# Nanobody design against ribosomal protein uL29

The target was large ribosomal subunit protein uL29 from Myxococcia.

Target sequence: MIAKELRTKDDKELNVLLAEARSKLFDHKIKNGIHQLVDVSQIRKTRREIARIETILRSREIAKASQAEQE

Starting nanobody, numbered sequentially along the chain: QVQLVESGGGLVQAGASLRLSCAASGSISDIYIVGYGWYRQAPGKQRELVAAINGLGERTNYADSVKGRFTISRDRAKNMVYLQMNSLKPEDTAVYYCNFFYYYNLRFKESWGQGTQVTVSS

The predicted pose of the binder on its target:
């Protein structure tokens, strides 16, 4: 999912997507540890998705903190 | 840093049951926890995965040697992970370690407990 689509989602939706992506990454880690075939491109794709979601959530947290200081 | 403490180990006879618990303490948000595991290490052997459960609790994995006898579960509200061990065999004798997996700041990190001894006699 691209950043433009992710920015249309609220924080609750983004946290759900983040939890799903993190669980997928764990599943790949466990499969690798038991010598199952692991698609490295899917690991990289999942890490990039996590990074995009975290970036959006972090920017929203900074905006909220700036507004709270002005009040 | 999360600190993990295992409990529930002991000496039991073959066929008995034990329930291991793993308590987490420290300062980390549970949103960074991506999964949980129980490992064991018998003397002279390598540490092996026994059971794992992902952070959503939707997927579990078991070693073939314990499948059908052991069940991993977690209580997210209490930051607890459990291993129910039924129909114990002498081959299950080992030090059991719990492990929490984190994905934070673009890195996988793990926290390990000190271990709890399980001894199963004939």
């Amino acid at each position: 999912m691209i950043a433009k689509e992710l920015r249309t989602k609220d924080d609750k939706e983004l946290n759900v997507l983040l939890a799903e992506a993190r669980s997928k990454l764990f599943d790949h880690k466990i499969k690798n540890g038991i010598h199952q075939l692991v698609d490295v491109s899917q690991i990289r794709k999942t890490r990039r998705e996590i990074a995009r979601i975290e970036t959006i959530l972090r920017s929203r947290e900074i905006a909220k903190a700036s507004q709270a200081e002005q009040e | 840093q999360v600190q993990l403490v295992e409990s529930g180990g002991g000496l039991v006879q073959a066929g008995a049951s034990l329930r291991l618990s793993c308590a987490a303490s420290g300062s980390i948000s549970d949103i960074y926890i991506v999964g949980y595991g129980w490992y064991r290490q018998a003397p002279g052997k390598q540490r092996e995965l026994v059971a794992a459960i992902n952070g959503l609790g939707e997927r579990t994995n078991y070693a073939d040697s314990v499948k059908g006898r052991f069940t991993i579960s977690r209580d997210r509200a209490k930051n607890m992970v459990y291993l129910q061990m039924n129909s114990l065999k002498p081959e299950d004798t080992a030090v059991y370690y719990c492990n929490f997996f984190y994905y934070y700041n673009l890195r996988f990190k793990e926290s390990w407990g000190q271990g709890t001894q399980v001894t199963v006699s004939s």

Every structure and binding effect described here was predicted by computation, and none was measured.

## Candidate 1

With L106S and F108E in CDR3, the modelled interface improved. Phe108 had packed against target Leu25, whereas Glu108 formed a salt bridge with target Arg47. Ser106, like the leucine before it, only grazed the target. The new charge pair was a plausible source of the gain, although neither change was tested alone. This candidate became the parent, the design on which further changes were made.

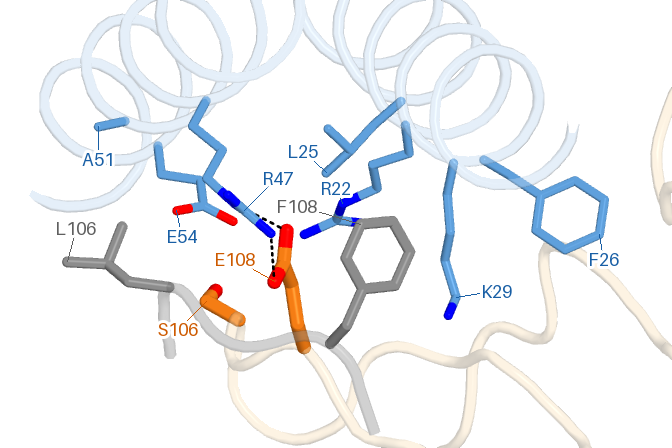
F108E and L106S near target Arg22, Leu25, Arg47 and Glu54, with old side chains in gray, new ones in orange and target residues in blue. Here and below, any dashes link polar atoms that lie close in one sampled model; the text counts only contacts that most of the models share.

## Candidate 2

N61V in CDR2 and S106Y in CDR3 left predicted binding about the same. Val61 rested on target Ile30 as the asparagine had. Tyr106 reached further than serine, packing against target Glu54 and Arg58 and hydrogen bonding to the latter, but binder Leu56 lost its contact with target Ser23. The added contacts brought no net benefit, and the parent was kept.

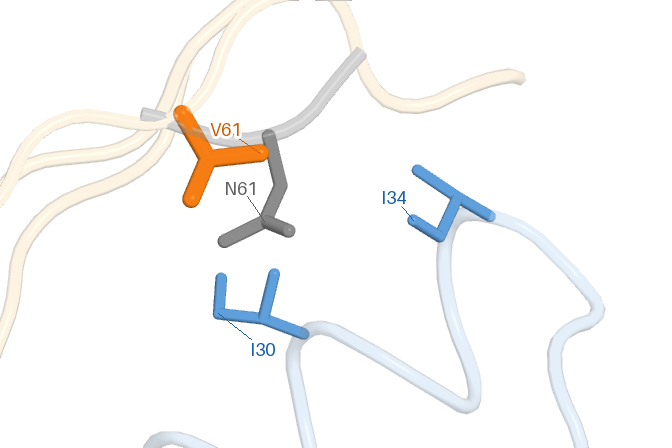
N61V beside target Ile30 and Ile34.

## Candidate 3

The CDR2 change R59H made no appreciable difference to the modelled interface. Arg59 had formed a salt bridge with target Asp27, and His59 packed against and hydrogen bonded to the same residue. A polar partner for this carboxylate apparently served about as well as a charged one. Arg59 was retained.

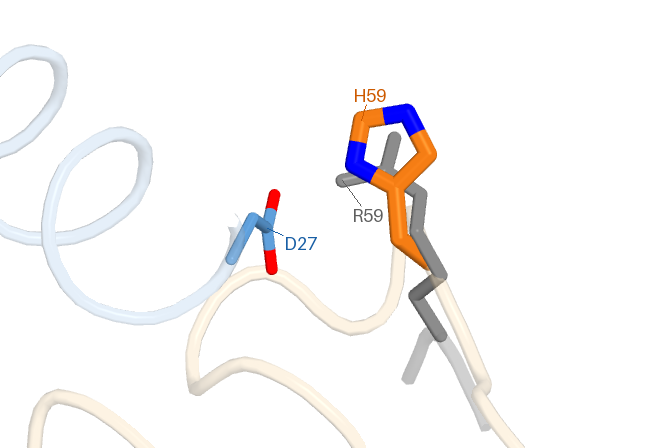
R59H beside target Asp27.

## Candidate 4

Y103F, in CDR3, gave a better predicted binder and became the parent. Both rings packed against target Arg22, and nearby binder Phe101 gained contacts with target Leu25 and Lys29. The only chemical difference was the missing hydroxyl, so a wholly nonpolar ring probably sat more comfortably by target Leu25, Ile50 and the aliphatic stem of Arg22.

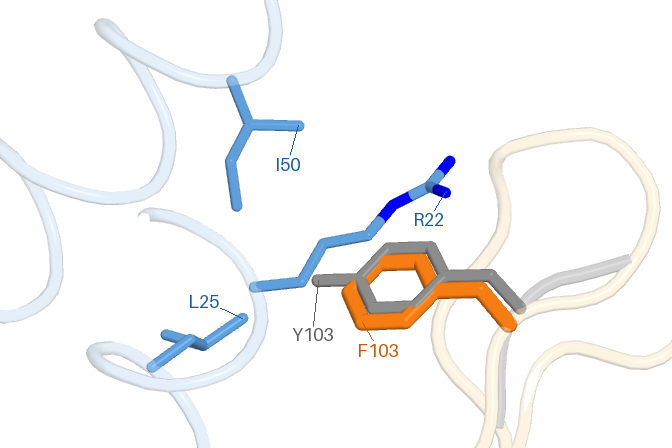
Y103F among target Arg22, Leu25 and Ile50.

## Candidate 5

When N54D in CDR2 was combined with E108Q in CDR3, predicted binding was much weaker. Asn54 had hydrogen bonded to target Asp27 and the backbone of Ser23, while Asp54 kept only the packing on Phe26. Aspartate lacks the amide's hydrogen bond donor and may also have been repelled by Asp27. Meanwhile, neutral Gln108 gave up the salt bridge to target Arg47. Either loss could have been responsible, and both changes were dropped.

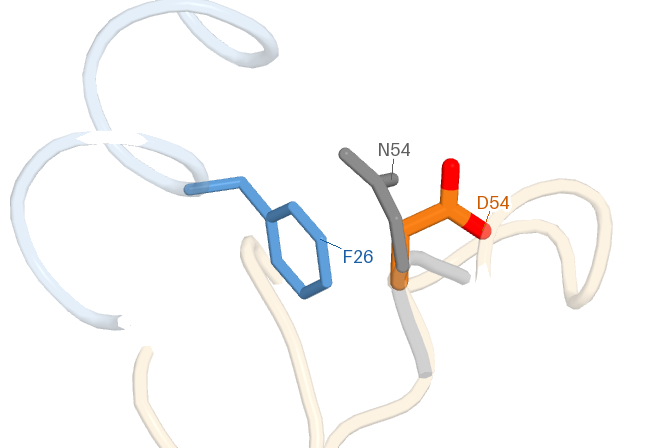
N54D near target Phe26, with the old binder superimposed on the new pose.

## Candidate 6

The modelled interface deteriorated with N61S in CDR2 and F103V in CDR3. Ser61 made only glancing contact with target Ile30, on which the asparagine had packed. Val103 still met target Arg22, but offered less surface than an aromatic ring. Shrinking these side chains probably loosened the fit, and the parent stayed.

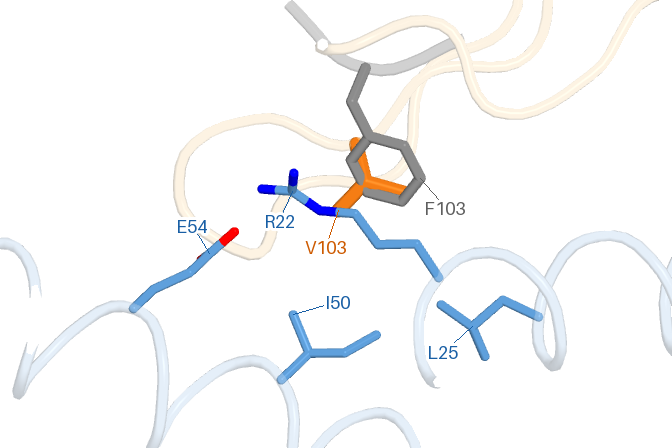
F103V among target Arg22, Leu25, Ile50 and Glu54.

## Candidate 7

S106D and E108F, both in CDR3, produced a far poorer predicted binder. Asp106 took over the salt bridge to target Arg47, and Phe108 packed against target Leu25 and Lys29. Elsewhere, binder Tyr32 lost its packing on target Arg22, and Phe101 left target Leu25. The result suggested that the position of the acid mattered, or that the restored ring disturbed its neighbors. Neither change was kept.

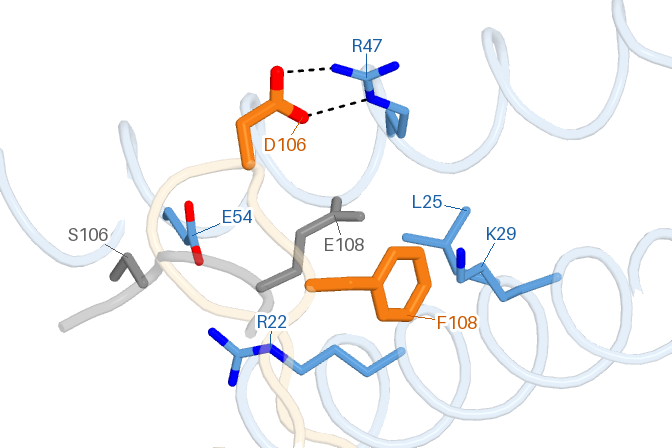
E108F and S106D near target Leu25, Lys29, Arg47 and Glu54.

## Candidate 8

With Y36V in CDR1 and F103V and S106N in CDR3, predicted binding became much weaker. Position 36 brushed target Phe26 before and after, Val103 still packed on target Arg22, and Asn106 remained marginal. The contacts did little to explain so large a drop, though valine at 103 had now appeared in both this setback and candidate 6. The parent was unchanged.

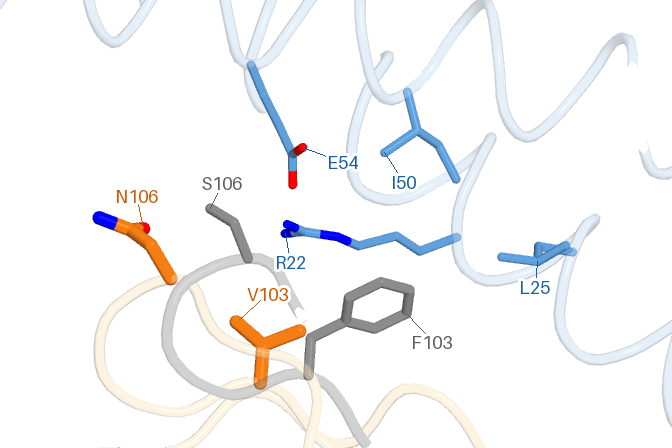
F103V and S106N near target Arg22, Leu25, Ile50 and Glu54.

## Candidate 9

N54V in CDR2 and F101W in CDR3 caused the modelled interface to deteriorate sharply. Val54 packed on target Ser23 and Phe26 but could not replace the asparagine's hydrogen bonds. Trp101 met the same target residues as phenylalanine, Leu25, Phe26 and Lys29, so its bulk bought no new partner. As in candidate 5, the lost amide was a likely cost, though crowding by tryptophan could not be excluded. Both changes were discarded.

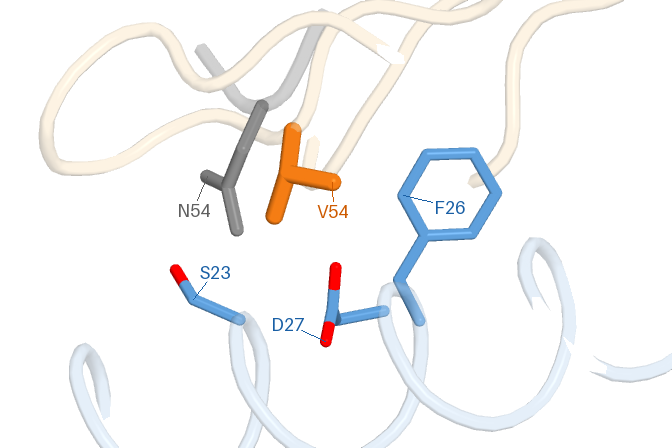
N54V beside target Ser23, Phe26 and Asp27.

## Candidate 10

The candidate carrying G35A in CDR1 and F103D in CDR3 was a much poorer predicted binder. Ala35 pressed on target Phe26, which glycine had only skimmed, and Asp103 left target Arg22 for Leu25 and a salt bridge with Arg47. The pose shifted, breaking the hydrogen bond from binder Asn54 to target Asp27. The added methyl or the charge in a nonpolar site may have displaced the nanobody. The parent stood.

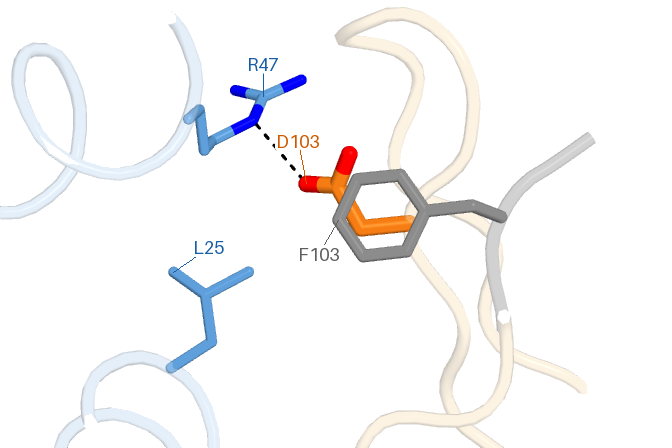
F103D near target Leu25 and Arg47, with the old binder superimposed on the new pose.

## Candidate 11

Predicted binding was weaker after Y32W in CDR1, L56P in CDR2 and S106G in CDR3. Trp32 kept the packing on target Arg22, and Gly106 stayed peripheral. Pro56 lost the leucine's contacts with target Ala19 and Ser23. Binder Asn54 also let go of target Asp27, and Phe101 of target Phe26. Proline may have distorted CDR2, but its effect was not isolated. None of the changes was carried forward.

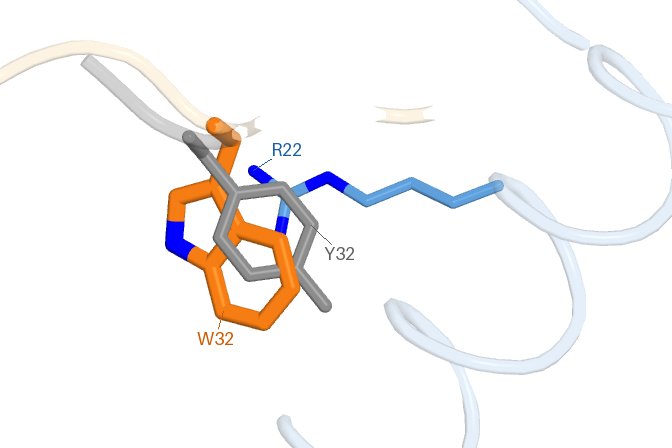
Y32W beside target Arg22, with the old binder superimposed on the new pose.

## Candidate 12

Pairing N105G with S106Y in CDR3 made predicted binding stronger. Asn105 had made no lasting contact, whereas the backbone of Gly105 hydrogen bonded to target Arg22, perhaps because glycine let the loop adopt a new turn. Tyr106 packed on target Glu54 and Arg58. Tyrosine had brought no net gain in candidate 2, which hinted at a role for the glycine, although the accompanying changes differed. This became the parent.

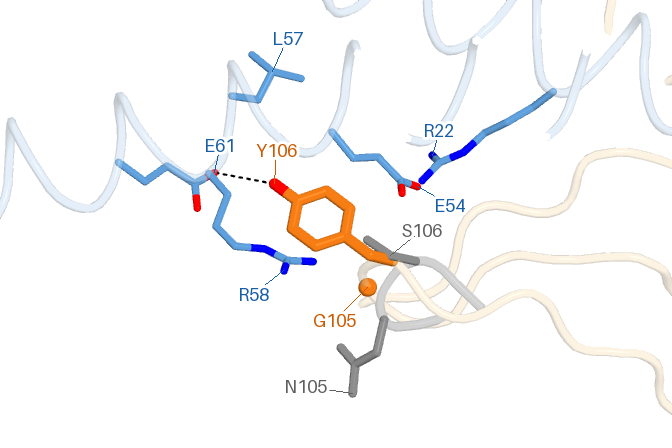
S106Y and N105G near target Arg22, Glu54 and Arg58.

## Candidate 13

With G55T in CDR2 and Y106D and E110D in CDR3, the modelled interface deteriorated greatly. Position 55 stayed clear of the target. Asp106 traded the tyrosine's packing for a salt bridge with target Arg48, and Asp110 paired with target Lys29, which the glutamate had only grazed. However, the pose moved, separating binder Val34 from target Arg22 and Leu49 from target Ile34. The new charge pairs apparently could not compensate, and the parent was kept.

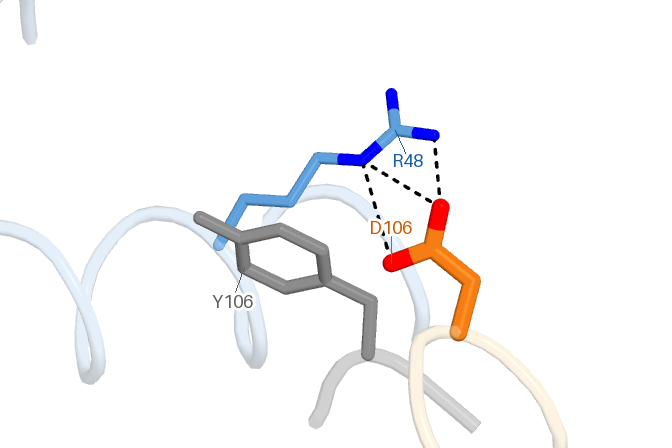
Y106D near target Arg48, with the old binder superimposed on the new pose.

## Candidate 14

G35R in CDR1 and A52G in CDR2 yielded a far poorer predicted binder. No reliable binding arrangement emerged, so new contacts could not be assigned. In the parent, Gly35 lay by target Phe26, and Ala52 packed on Phe26 and Ile30. Arginine may have been too large for that space, while glycine at 52 removed a packing methyl. Both changes were dropped.

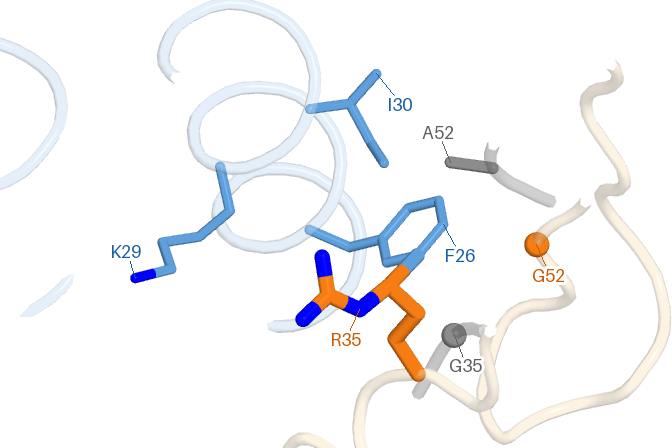
G35R and A52G near target Phe26, Lys29 and Ile30.

## Candidate 15

Y36M in CDR1, G55N in CDR2 and Y106S in CDR3 together gave a better predicted binder. Met36 only brushed target Phe26, as tyrosine had, and Asn55 made no lasting contact. Ser106 kept the packing on target Glu54 but not Arg58.

The gains lay in the framework. Binder Gln46 packed on target His35, the backbone of binder Arg47 hydrogen bonded to that histidine, and Leu49 formed a backbone-to-backbone hydrogen bond with target Gly33. In exchange, binder Ala52 left target Phe26, and Asn54 lost its bonds to target Ser23. The nanobody seemed to have settled slightly differently, though no single change could be credited. This candidate became the parent.

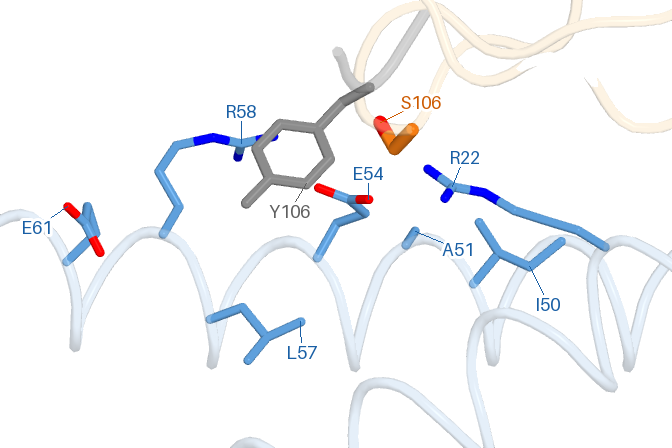
Y106S near target Arg22, Glu54 and Arg58.

## Candidate 16

D30G in CDR1 and E58G in CDR2 left the modelled interface about as good as before. Neither position had a steady target contact with either residue. The new framework contacts disappeared while those of binder Ala52 and Asn54 returned, suggesting two arrangements of similar merit. The parent was retained.

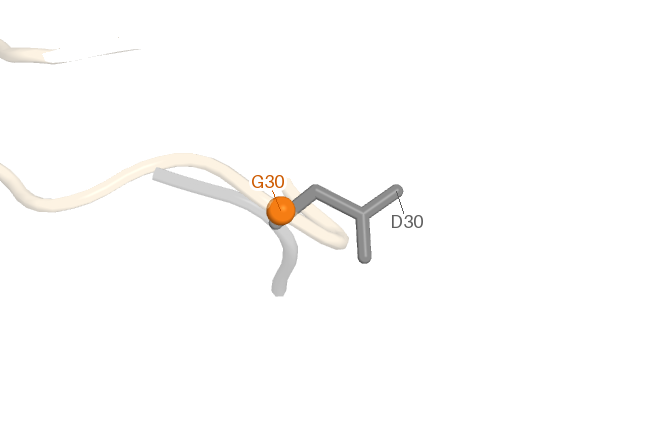
D30G, with the old binder superimposed on the new pose and no target residue near enough to show.

## The resulting design

Candidate 15 was the best overall, a far better predicted binder than the start, with a confidently modelled interface. It carried Y36M, G55N, Y103F, N105G, L106S and F108E.

Final sequence: QVQLVESGGGLVQAGASLRLSCAASGSISDIYIVGMGWYRQAPGKQRELVAAINNLGERTNYADSVKGRFTISRDRAKNMVYLQMNSLKPEDTAVYYCNFFYFYGSREKESWGQGTQVTVSS

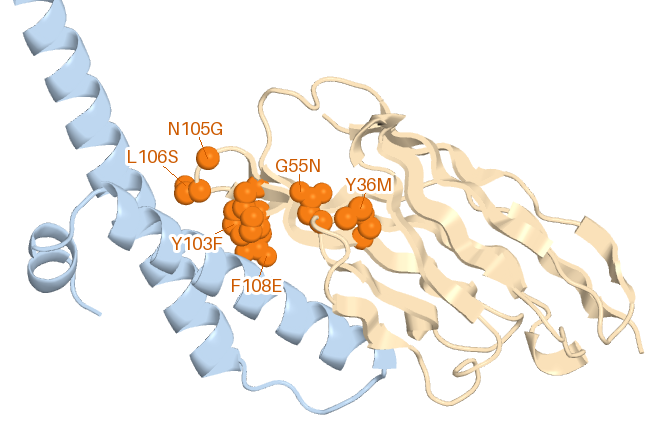
The final complex, with the target in pale blue, the binder in pale orange and side chains that differ from the start as orange spheres.

## What the predictions favor

The predictions favored nonpolar packing along the target's helical face. Binder Phe101 covered target Leu25, Phe26 and Lys29, while Phe103, preferred over tyrosine, met Arg22, Leu25 and Ile50. Binder Tyr32 and Val34 also packed on target Arg22, and Leu49, Ala52 and Asn61 gathered around target Ile30.

Around that core, they favored well-placed polar partners: binder Glu108 for target Arg47, Glu110 and Asn99 for target Lys29, and arginine or histidine at 59 for target Asp27. Glycine at 105 offered its backbone to target Arg22, and serine sufficed at 106. The framework added contacts with target Gly33 and His35, though these also appeared in some poorer predicted binders.

The changes to avoid were seen only in combinations, so each remained a suspect rather than a proven cause: enlarging binder Gly35, replacing Asn54, removing the acid at 108, putting valine or aspartate at 103, and putting aspartate at 106. New salt bridges did not rescue predicted binding when the surrounding packing was disturbed.